# Exploring a nanobody interface with a tetratricopeptide repeat protein

A phenylalanine was the only aromatic residue in the target site, a mostly helical surface where small nonpolar patches lay among arginines and glutamates. The target was a tetratricopeptide repeat protein from Actinomycetes, or possibly one domain of it, and the binder was a 113-residue nanobody.

Target sequence: GPDHPTTAIRLGNLATTFGELGRHEEALPLERRALAITEAALGPDHPTTACCLNNLAATFGELGRYEEALPLERRALAITEVALGPDHPTTARYLGNLARSQRAIADDQGS

Starting nanobody sequence: QVQLQESGGGLVQPGGSLRLSCAASGTDISIGYMGWYRQAPGKERELVASITSGGYTDYAESVEGRFTISRDNVKNTLYLQMNSLKPEDTAMYYCRDIDGDSWGQGTQVTVSS

Co-folded model of the target and the binder:
């Protein structure tokens, strides 16, 4: 059905395809649905949920919407710090994404 | 298609409270990434509070501890409880389905100095 975990995987794959084509606005609703399904199936603190959060944040980043990416990036980082540890490559990647978004916001304000 | 209607704004004295409401149709806020933005005179619109489908809330530093975002999934309505209001909170307040293009018309909050 529409809320099955395999549906979340298919939505994520389709969103990735839209992203590769530069169609980021069309990726957003797919990533939103994938996140919601994954949260319901695996819980809000699961590393896969963090991946969905990070993907949604990345799409906002491609659209220049860094303020909207920050809450998602903060949450994804917090999950991976607990679940995978502060030294895990995934945790490091999410920290980098957060820092990039923060810098982008600061650059827009300091022009 | 997607319609967002804010209400609850008004004139309030410093230290006062207001609760903003955003009635939504054409979108399901229970699975959405929803937010409240504000725009003070001469300033750009800024995101002040957000809530994810999983219920995770995030706040701008300037309002943290004073504002609370929440939702009623039965009524499909988003709320912003604003406590300890300051003159700096004076702005037009908008709700948004963040991953969509839809904005409400806004509701004015004025905190007298």
């Amino acid at each position: 059905g529409p809320d099955h975990p395999t549906t979340a995987i298919r939505l994520g794959n389709l969103a990735t395809t839209f992203g590769e084509l530069g169609r980021h606005e069309e990726a957003l609703p797919l990533e939103r649905r994938a996140l919601a399904i994954t949260e319901a199936a695996l819980g809000p603190d699961h590393p896969t949920t963090a991946c969905c959060l990070n993907n949604l944040a990345a799409t906002f980043g491609e659209l220049g919407r860094y303020e909207e990416a920050l809450p998602l990036e903060r949450r994804a980082l917090a999950i991976t710090e607990v679940a995978l540890g502060p030294d895990h490559p995934t945790t490091a990647r999410y920290l980098g994404n957060l820092a990039r978004s923060q810098r982008a916001i600061a650059d827009d304000q300091g022009s | 298609q997607v319609q967002l209607q804010e209400s609850g704004g008004g004139l309030v004295q410093p230290g006062g409270s207001l609760r903003l409401s955003c009635a939504a149709s054409g979108t399901d806020i229970s699975i959405g990434y929803m937010g409240w933005y504000r725009q003070a005179p001469g300033k750009e619109r800024e995101l002040v509070a957000s809530i994810t489908s999983g219920g995770y809330t995030d706040y701008a530093e300037s309002v943290e501890g004073r504002f609370t975002i929440s939702r009623d999934n039965v009524k499909n309505t988003l709320y912003l409880q604003m406590n300890s209001l300051k003159p700096e909170d004076t702005a037009m307040y908008y709700c948004r389905d963040i991953d969509g293009d839809s904005w409400g018309q806004g509701t004015q909050v004025t905190v007298s100095s």

All structures and binding effects described here were predicted by computer, and none was measured at the bench. Each mutant was built on and compared with the reference, meaning the best design up to that point. Numbering runs sequentially along each chain, without an antibody scheme, and residues belong to the nanobody unless marked as the target's.

## 1. Gly54Asn

The predicted effect of Gly54Asn on binding was strongly detrimental. In CDR2, the backbone of Gly54 had formed a hydrogen bond with target Glu39, whereas the mutant could not be placed reliably on the target. Glycine fits tight spaces and unusual backbone angles, and either property may have mattered here.

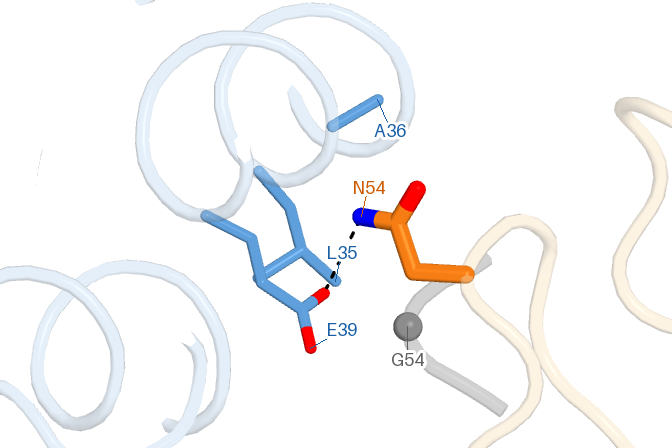
Gly54Asn, with the old residue in gray, the new one in orange, and target Leu35, Ala36 and Glu39 in blue. Throughout, dashed lines are the polar contacts of just the one model drawn; some don't hold up in repeat predictions, and the text doesn't count them.

## 2. Ile98Val

Ile98Val was predicted to be affinity-reducing. Either residue at this CDR3 position packed against target Phe60 and Glu68 and made a backbone hydrogen bond to target Arg65. The contacts therefore left the loss unexplained, although valine, one carbon smaller, may have filled the space less well.

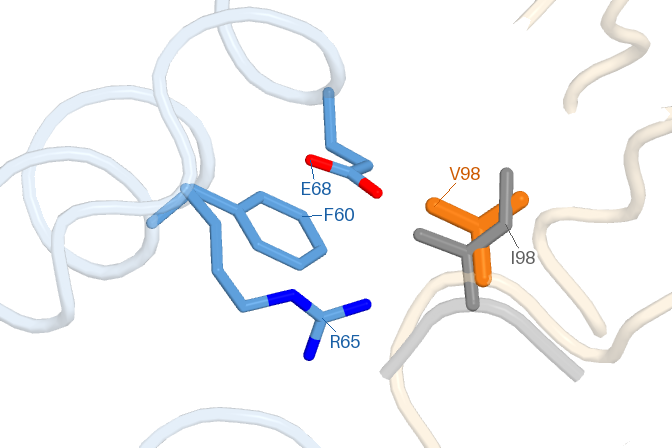
Ile98Val beside target Phe60, Arg65 and Glu68.

## 3. Tyr56Asn, Asp58Pro, Ile98Leu and Asp99Ala

The mutant combining Tyr56Asn, Asp58Pro, Ile98Leu and Asp99Ala was predicted to bind far less favorably than the reference. In CDR2, Tyr56 had rested on target Arg75, and Asp58 had formed a salt bridge with target Arg74. In CDR3, Ile98 and Asp99 had both touched target Phe60, with Asp99 also pairing with target Arg32. No dependable binding arrangement emerged, and no single substitution could be blamed.

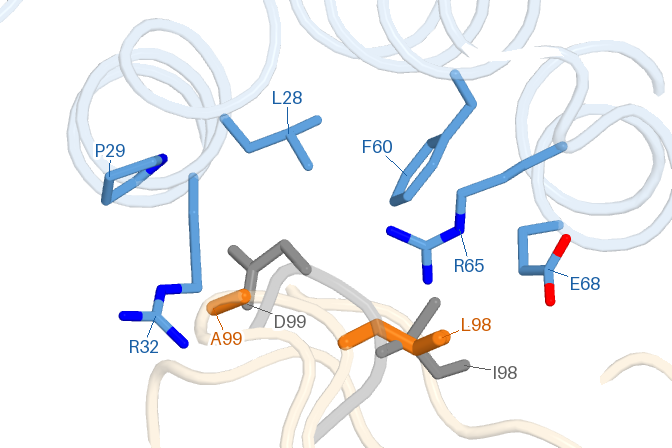
Asp99Ala and Ile98Leu overlaid on the reference pose, near target Leu28, Arg32, Phe60 and Glu68.

## 4. Asp97Glu

The computed effect of Asp97Glu on binding was favorable, and this mutant became the reference. Both acids formed a salt bridge from CDR3 to target Arg32, so glutamate's extra methylene may simply have allowed a better geometry. The gain came even though nearby Asp99 lost its packing against target Leu28.

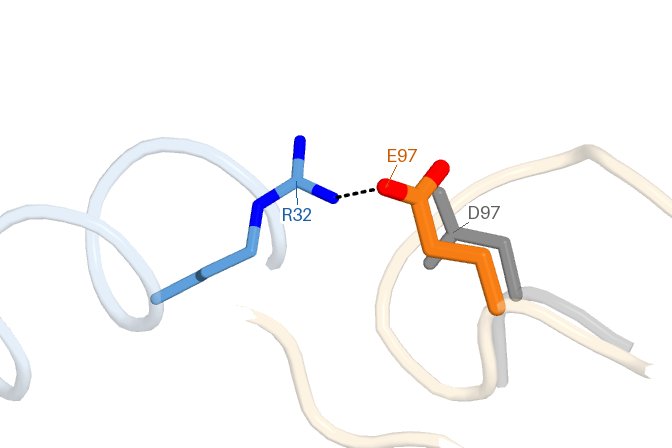
Asp97Glu beside target Arg32.

## 5. Tyr33Phe

The prediction for Tyr33Phe was affinity-neutral, so tyrosine stayed. In CDR1, Tyr33 had packed against target Phe60 and Leu72 and hydrogen-bonded to the backbone of target Glu68. Phenylalanine gave up that bond, kept the packing and also reached target Pro71. This suggested that the hydroxyl was dispensable.

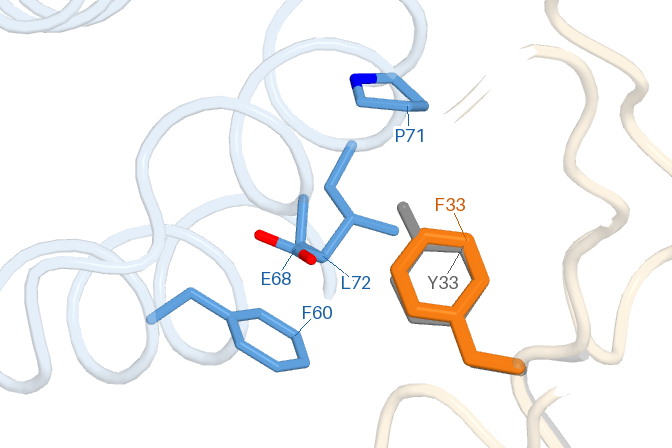
Tyr33Phe among target Phe60, Glu68, Pro71 and Leu72.

## 6. Tyr33Asn

In the modelled complex, the Tyr33Asn mutant bound much less favorably than the reference. Its placement was uncertain, leaving no new contacts to interpret. Set beside the phenylalanine result, this implied that target Phe60 and Leu72 needed a broad nonpolar partner, which a short polar amide could not supply.

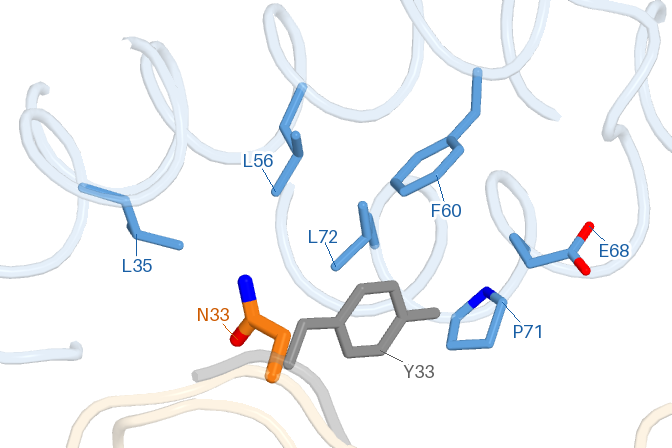
Tyr33Asn overlaid on the reference pose, near target Phe60, Glu68, Pro71 and Leu72.

## 7. Tyr56Asn

On its own, Tyr56Asn had a severely detrimental effect on predicted binding. Tyr56 had lain against target Arg75, and with asparagine the nanobody found no convincing orientation. An aromatic ring offers a flat surface to arginine's long side chain, and losing that surface was a plausible cause.

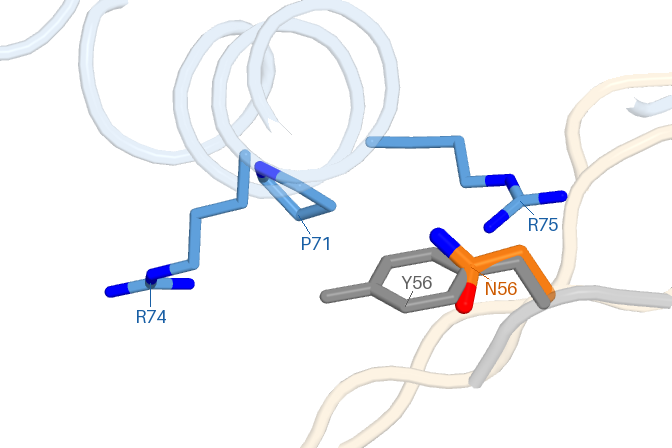
Tyr56Asn near target Pro71, Arg74 and Arg75.

## 8. Asp99Val

Asp99Val was computed to be affinity-enhancing and joined Glu97 in the new reference. Asp99 had touched target Arg32 and formed a salt bridge with it. Valine surrendered the charge pair but packed against target Leu28, Pro29 and Arg32, while framework Leu47 gained packing and a backbone hydrogen bond with target Glu67. With Glu97 already pairing with the arginine, a nonpolar residue probably made better use of this patch than a second acid did.

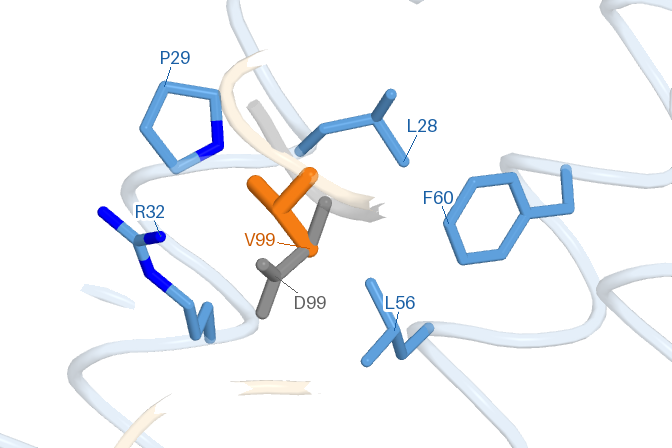
Asp99Val beside target Leu28, Pro29, Arg32 and Phe60.

## 9. Tyr56Phe

The Tyr56Phe mutant was predicted to bind about as favorably as the reference and was not adopted. Phenylalanine lay against target Arg75 just as tyrosine had. The contrast with asparagine pointed to the ring as the useful part of this side chain.

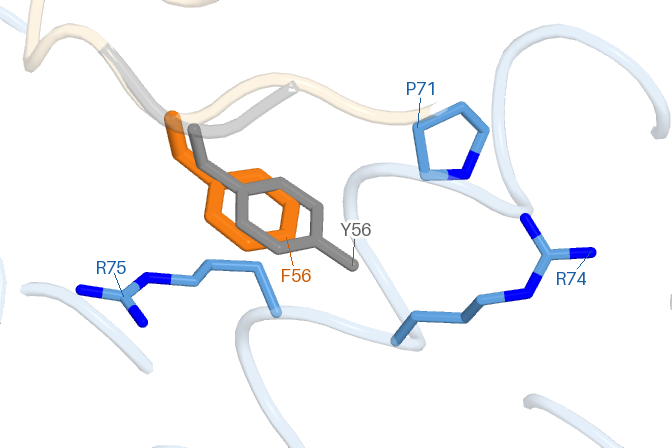
Tyr56Phe near target Pro71, Arg74 and Arg75.

## 10. Gly32Ser, Ser53Leu, Asp58His and Gly100Asn

The joint effect of Gly32Ser, Ser53Leu, Asp58His and Gly100Asn on modelled binding was highly detrimental. The glycines, in CDR1 and CDR3, had only grazed target Arg32, and their replacements made no lasting contact. In CDR2, Leu53 exchanged serine's hydrogen bond to target Glu39 for packing against target Arg32, Leu35 and Ala36. His58 stayed on target Pro71 but replaced the salt bridge to target Arg74 with a hydrogen bond.

Leu47 also lost its backbone bond to target Glu67. The added packing may not have repaid these polar losses, but the individual effects could not be separated.

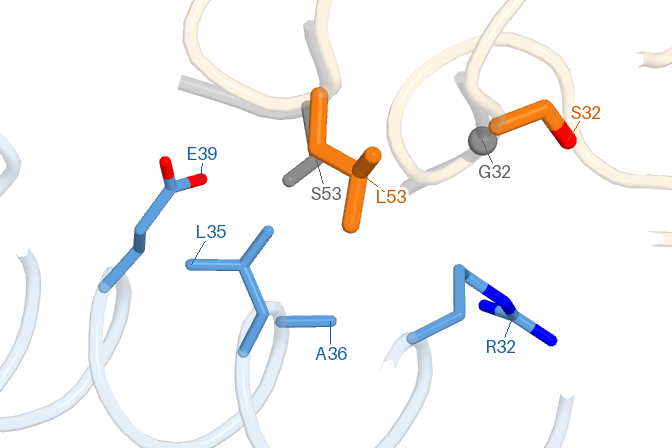
Ser53Leu and Gly32Ser with target Arg32, Leu35, Ala36 and Glu39.

## 11. Ile31Leu

Ile31Leu was predicted to be affinity-neutral, leaving the reference unchanged. In CDR1, Ile31 had packed against target Ala36, whereas leucine made a backbone hydrogen bond to target Arg32. Glu97 lost its salt bridge to that same arginine, so gains and losses may have cancelled.

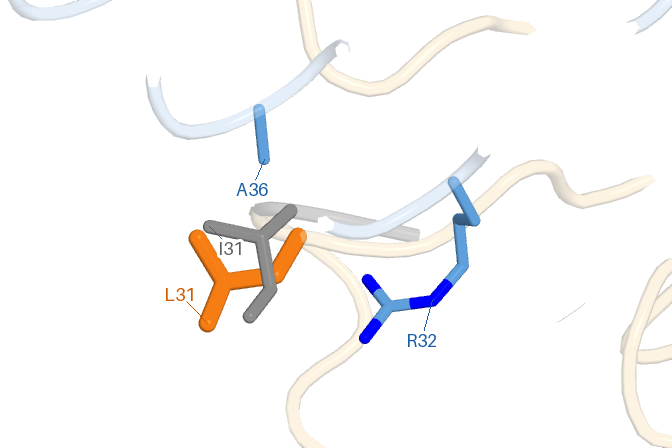
Ile31Leu beside target Arg32 and Ala36.

## 12. Tyr33Phe, Gly54Tyr, Tyr56Ser and Glu97Asp

When modelled with the target, the mutant carrying Tyr33Phe, Gly54Tyr, Tyr56Ser and Glu97Asp bound far less favorably than the reference. Phe33 kept its packing without the bond to target Glu68. Tyr54 lay against target Glu39 and Ala40 but lacked glycine's backbone hydrogen bond, and Ser56 both touched and hydrogen-bonded to target Arg75. The salt bridge from position 97 to target Arg32 disappeared, while Ile31 gained a backbone bond to that arginine.

Earlier single mutants made positions 54, 56 and 97 reasonable suspects, though this combination isolated none of them.

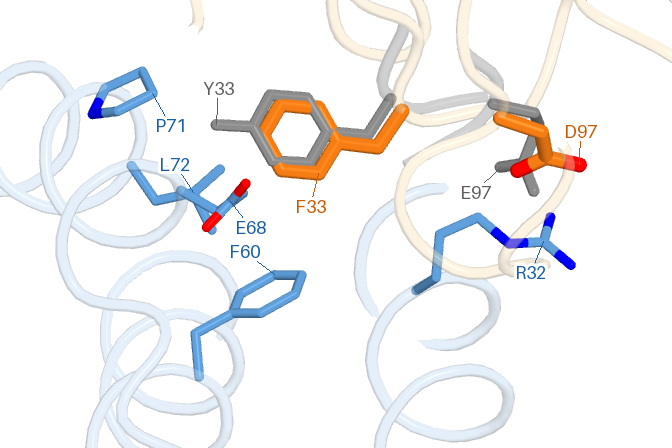
Tyr33Phe and Glu97Asp with target Arg32, Phe60, Glu68 and Leu72.

## 13. Asp101Pro

The expected effect of Asp101Pro on binding was detrimental. Neither residue at this CDR3 position made a persistent contact with the target, but Arg96 lost its salt bridge to target Glu68. Proline restricts the backbone, so it may have acted indirectly by reshaping the loop.

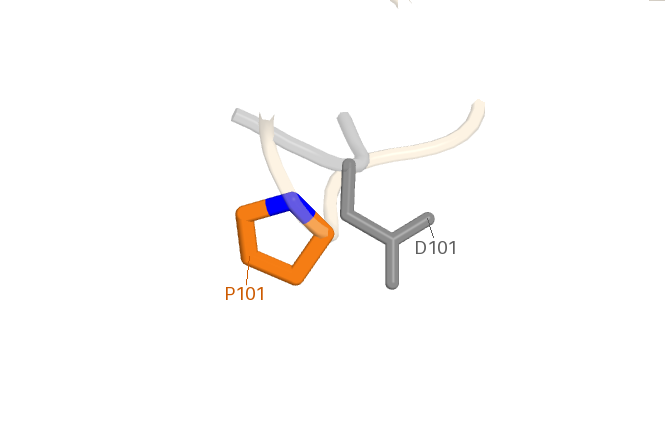
Asp101Pro, with no target residue close enough to be drawn.

## 14. Ser50Met

The prediction for Ser50Met was sharply affinity-reducing. Ser50, in CDR2, had only brushed target Pro71, and the mutant had no well-defined position on the target. A light contact need not mean spare room, and methionine was probably too long for the space.

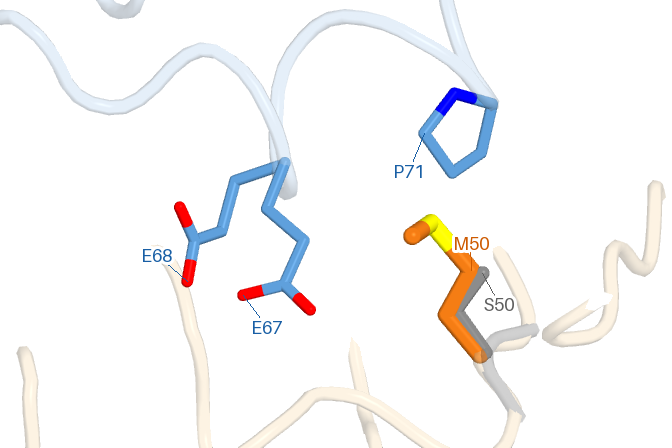
Ser50Met overlaid on the reference pose, near target Glu67, Glu68 and Pro71.

## 15. Ile31Leu, Ser50Ala, Glu97Asp and Asp101Pro

The mutant combining Ile31Leu, Ser50Ala, Glu97Asp and Asp101Pro was predicted to bind more favorably than the reference and replaced it. Ala50 packed against target Pro71, which serine had only skimmed. Leu31 lightly touched target Arg32 and Ala36, Asp97 kept the salt bridge to target Arg32, and Pro101 had no regular partner. Framework Tyr37 and Leu47 gained packing against target Glu68, while Arg96 lost its salt bridge there.

Ser50Ala was a tempting explanation, because Ile31Leu alone had been neutral, Asp101Pro had been harmful, and glutamate had outperformed aspartate at position 97. However, alanine was never tested alone, and the substitutions may have depended on one another.

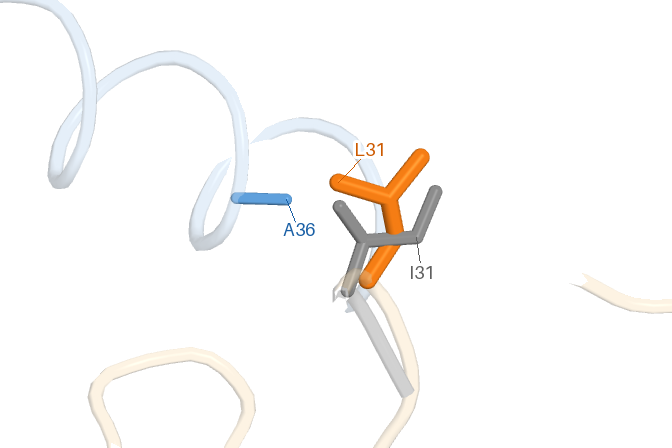
Ile31Leu beside target Ala36.

## 16. Ile98Val

In the new reference, the effect of Ile98Val on predicted binding was strongly detrimental. Valine again preserved the packing against target Phe60 and Glu68 and the backbone bond to target Arg65, so the contacts did not explain the larger penalty. Losses in two backgrounds suggested that isoleucine's extra bulk mattered.

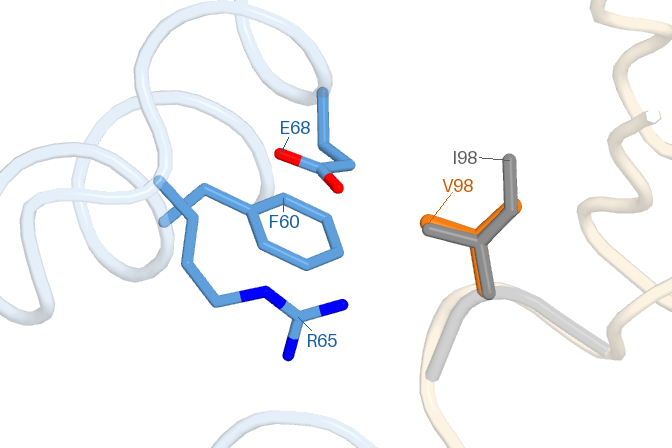
Ile98Val with target Phe60, Arg65 and Glu68.

## 17. Ser53Lys

Ser53Lys was computed to be severely affinity-reducing. Ser53 had hydrogen-bonded to target Glu39, and the mutant yielded no trustworthy arrangement. Lysine can pair with glutamate, but here it may have been too long, or its charge may have been repelled by target Arg32 and Arg33.

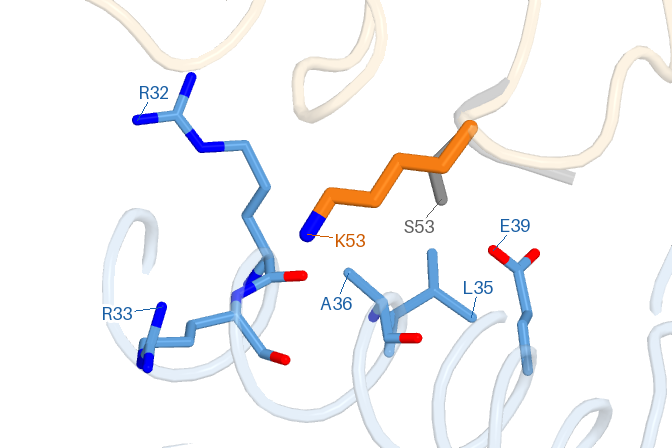
Ser53Lys overlaid on the reference pose, near target Arg32, Arg33, Ala36 and Glu39.

## 18. Leu31Asp

In the modelled complex, the Leu31Asp mutant bound far less favorably than the reference. Leu31 had made only glancing contact with target Arg32 and Ala36, yet with aspartate the binding orientation became uncertain. Since isoleucine and leucine had both been tolerated, the cost may have come from placing a charge beside the nonpolar target Ala36.

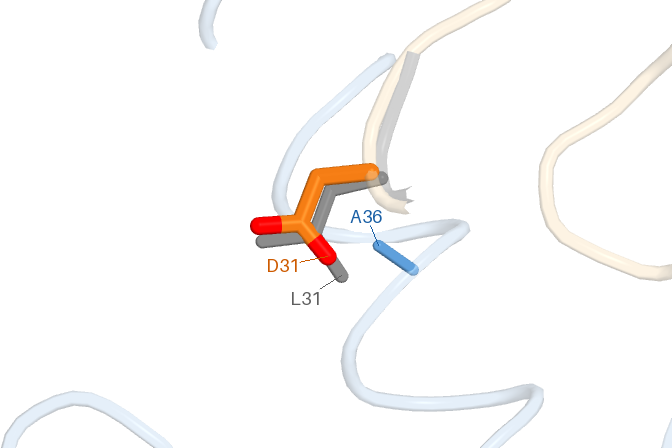
Leu31Asp overlaid on the reference pose, near target Ala36.

## The final design and the target's preferences

The best design was mutant 15, whose predicted binding was far better than that of the starting nanobody and whose interface was modelled with confidence. It carried Ile31Leu, Ser50Ala, Asp99Val and Asp101Pro, with position 97 back at its original aspartate.

Final nanobody sequence: QVQLQESGGGLVQPGGSLRLSCAASGTDISLGYMGWYRQAPGKERELVAAITSGGYTDYAESVEGRFTISRDNVKNTLYLQMNSLKPEDTAMYYCRDIVGPSWGQGTQVTVSS

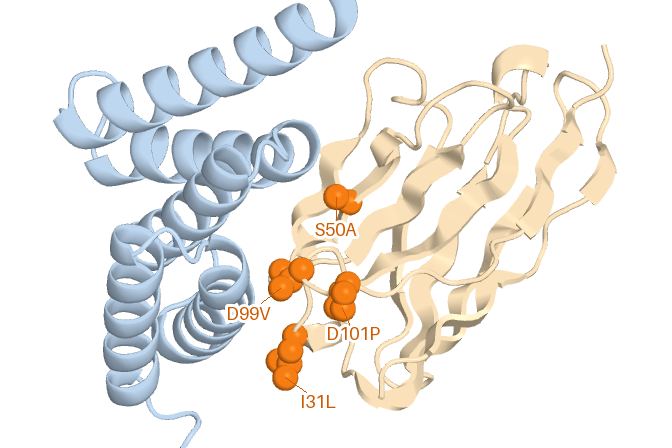
The whole final complex, with the target in pale blue, the nanobody in pale orange, and side chains that differ from the start as orange spheres.

The predictions favored covering target Phe60 with an aromatic ring at position 33 and isoleucine at 98. They also favored a second ring at 56 against target Arg75, and valine at 99 against target Leu28 and Pro29. Tyrosine and phenylalanine served about equally at either aromatic position.

Around this packing, the favored designs kept an acid at 97 for target Arg32, and the small Ser53 and Gly54 for hydrogen bonds to target Glu39. They had a small residue at 50 beside target Pro71 and an aliphatic one at 31. Asp58 paired with target Arg74 but was never varied alone. Framework Tyr37 and Leu47, which covered target Glu67 and Glu68 between them, were never varied at all.

The predictions argued against replacing either ring with asparagine, shortening Ile98, putting an acid at 31, or introducing Pro101 by itself. They also disfavored larger side chains at 50, 53 and 54, even when the new charge appeared to complement the target.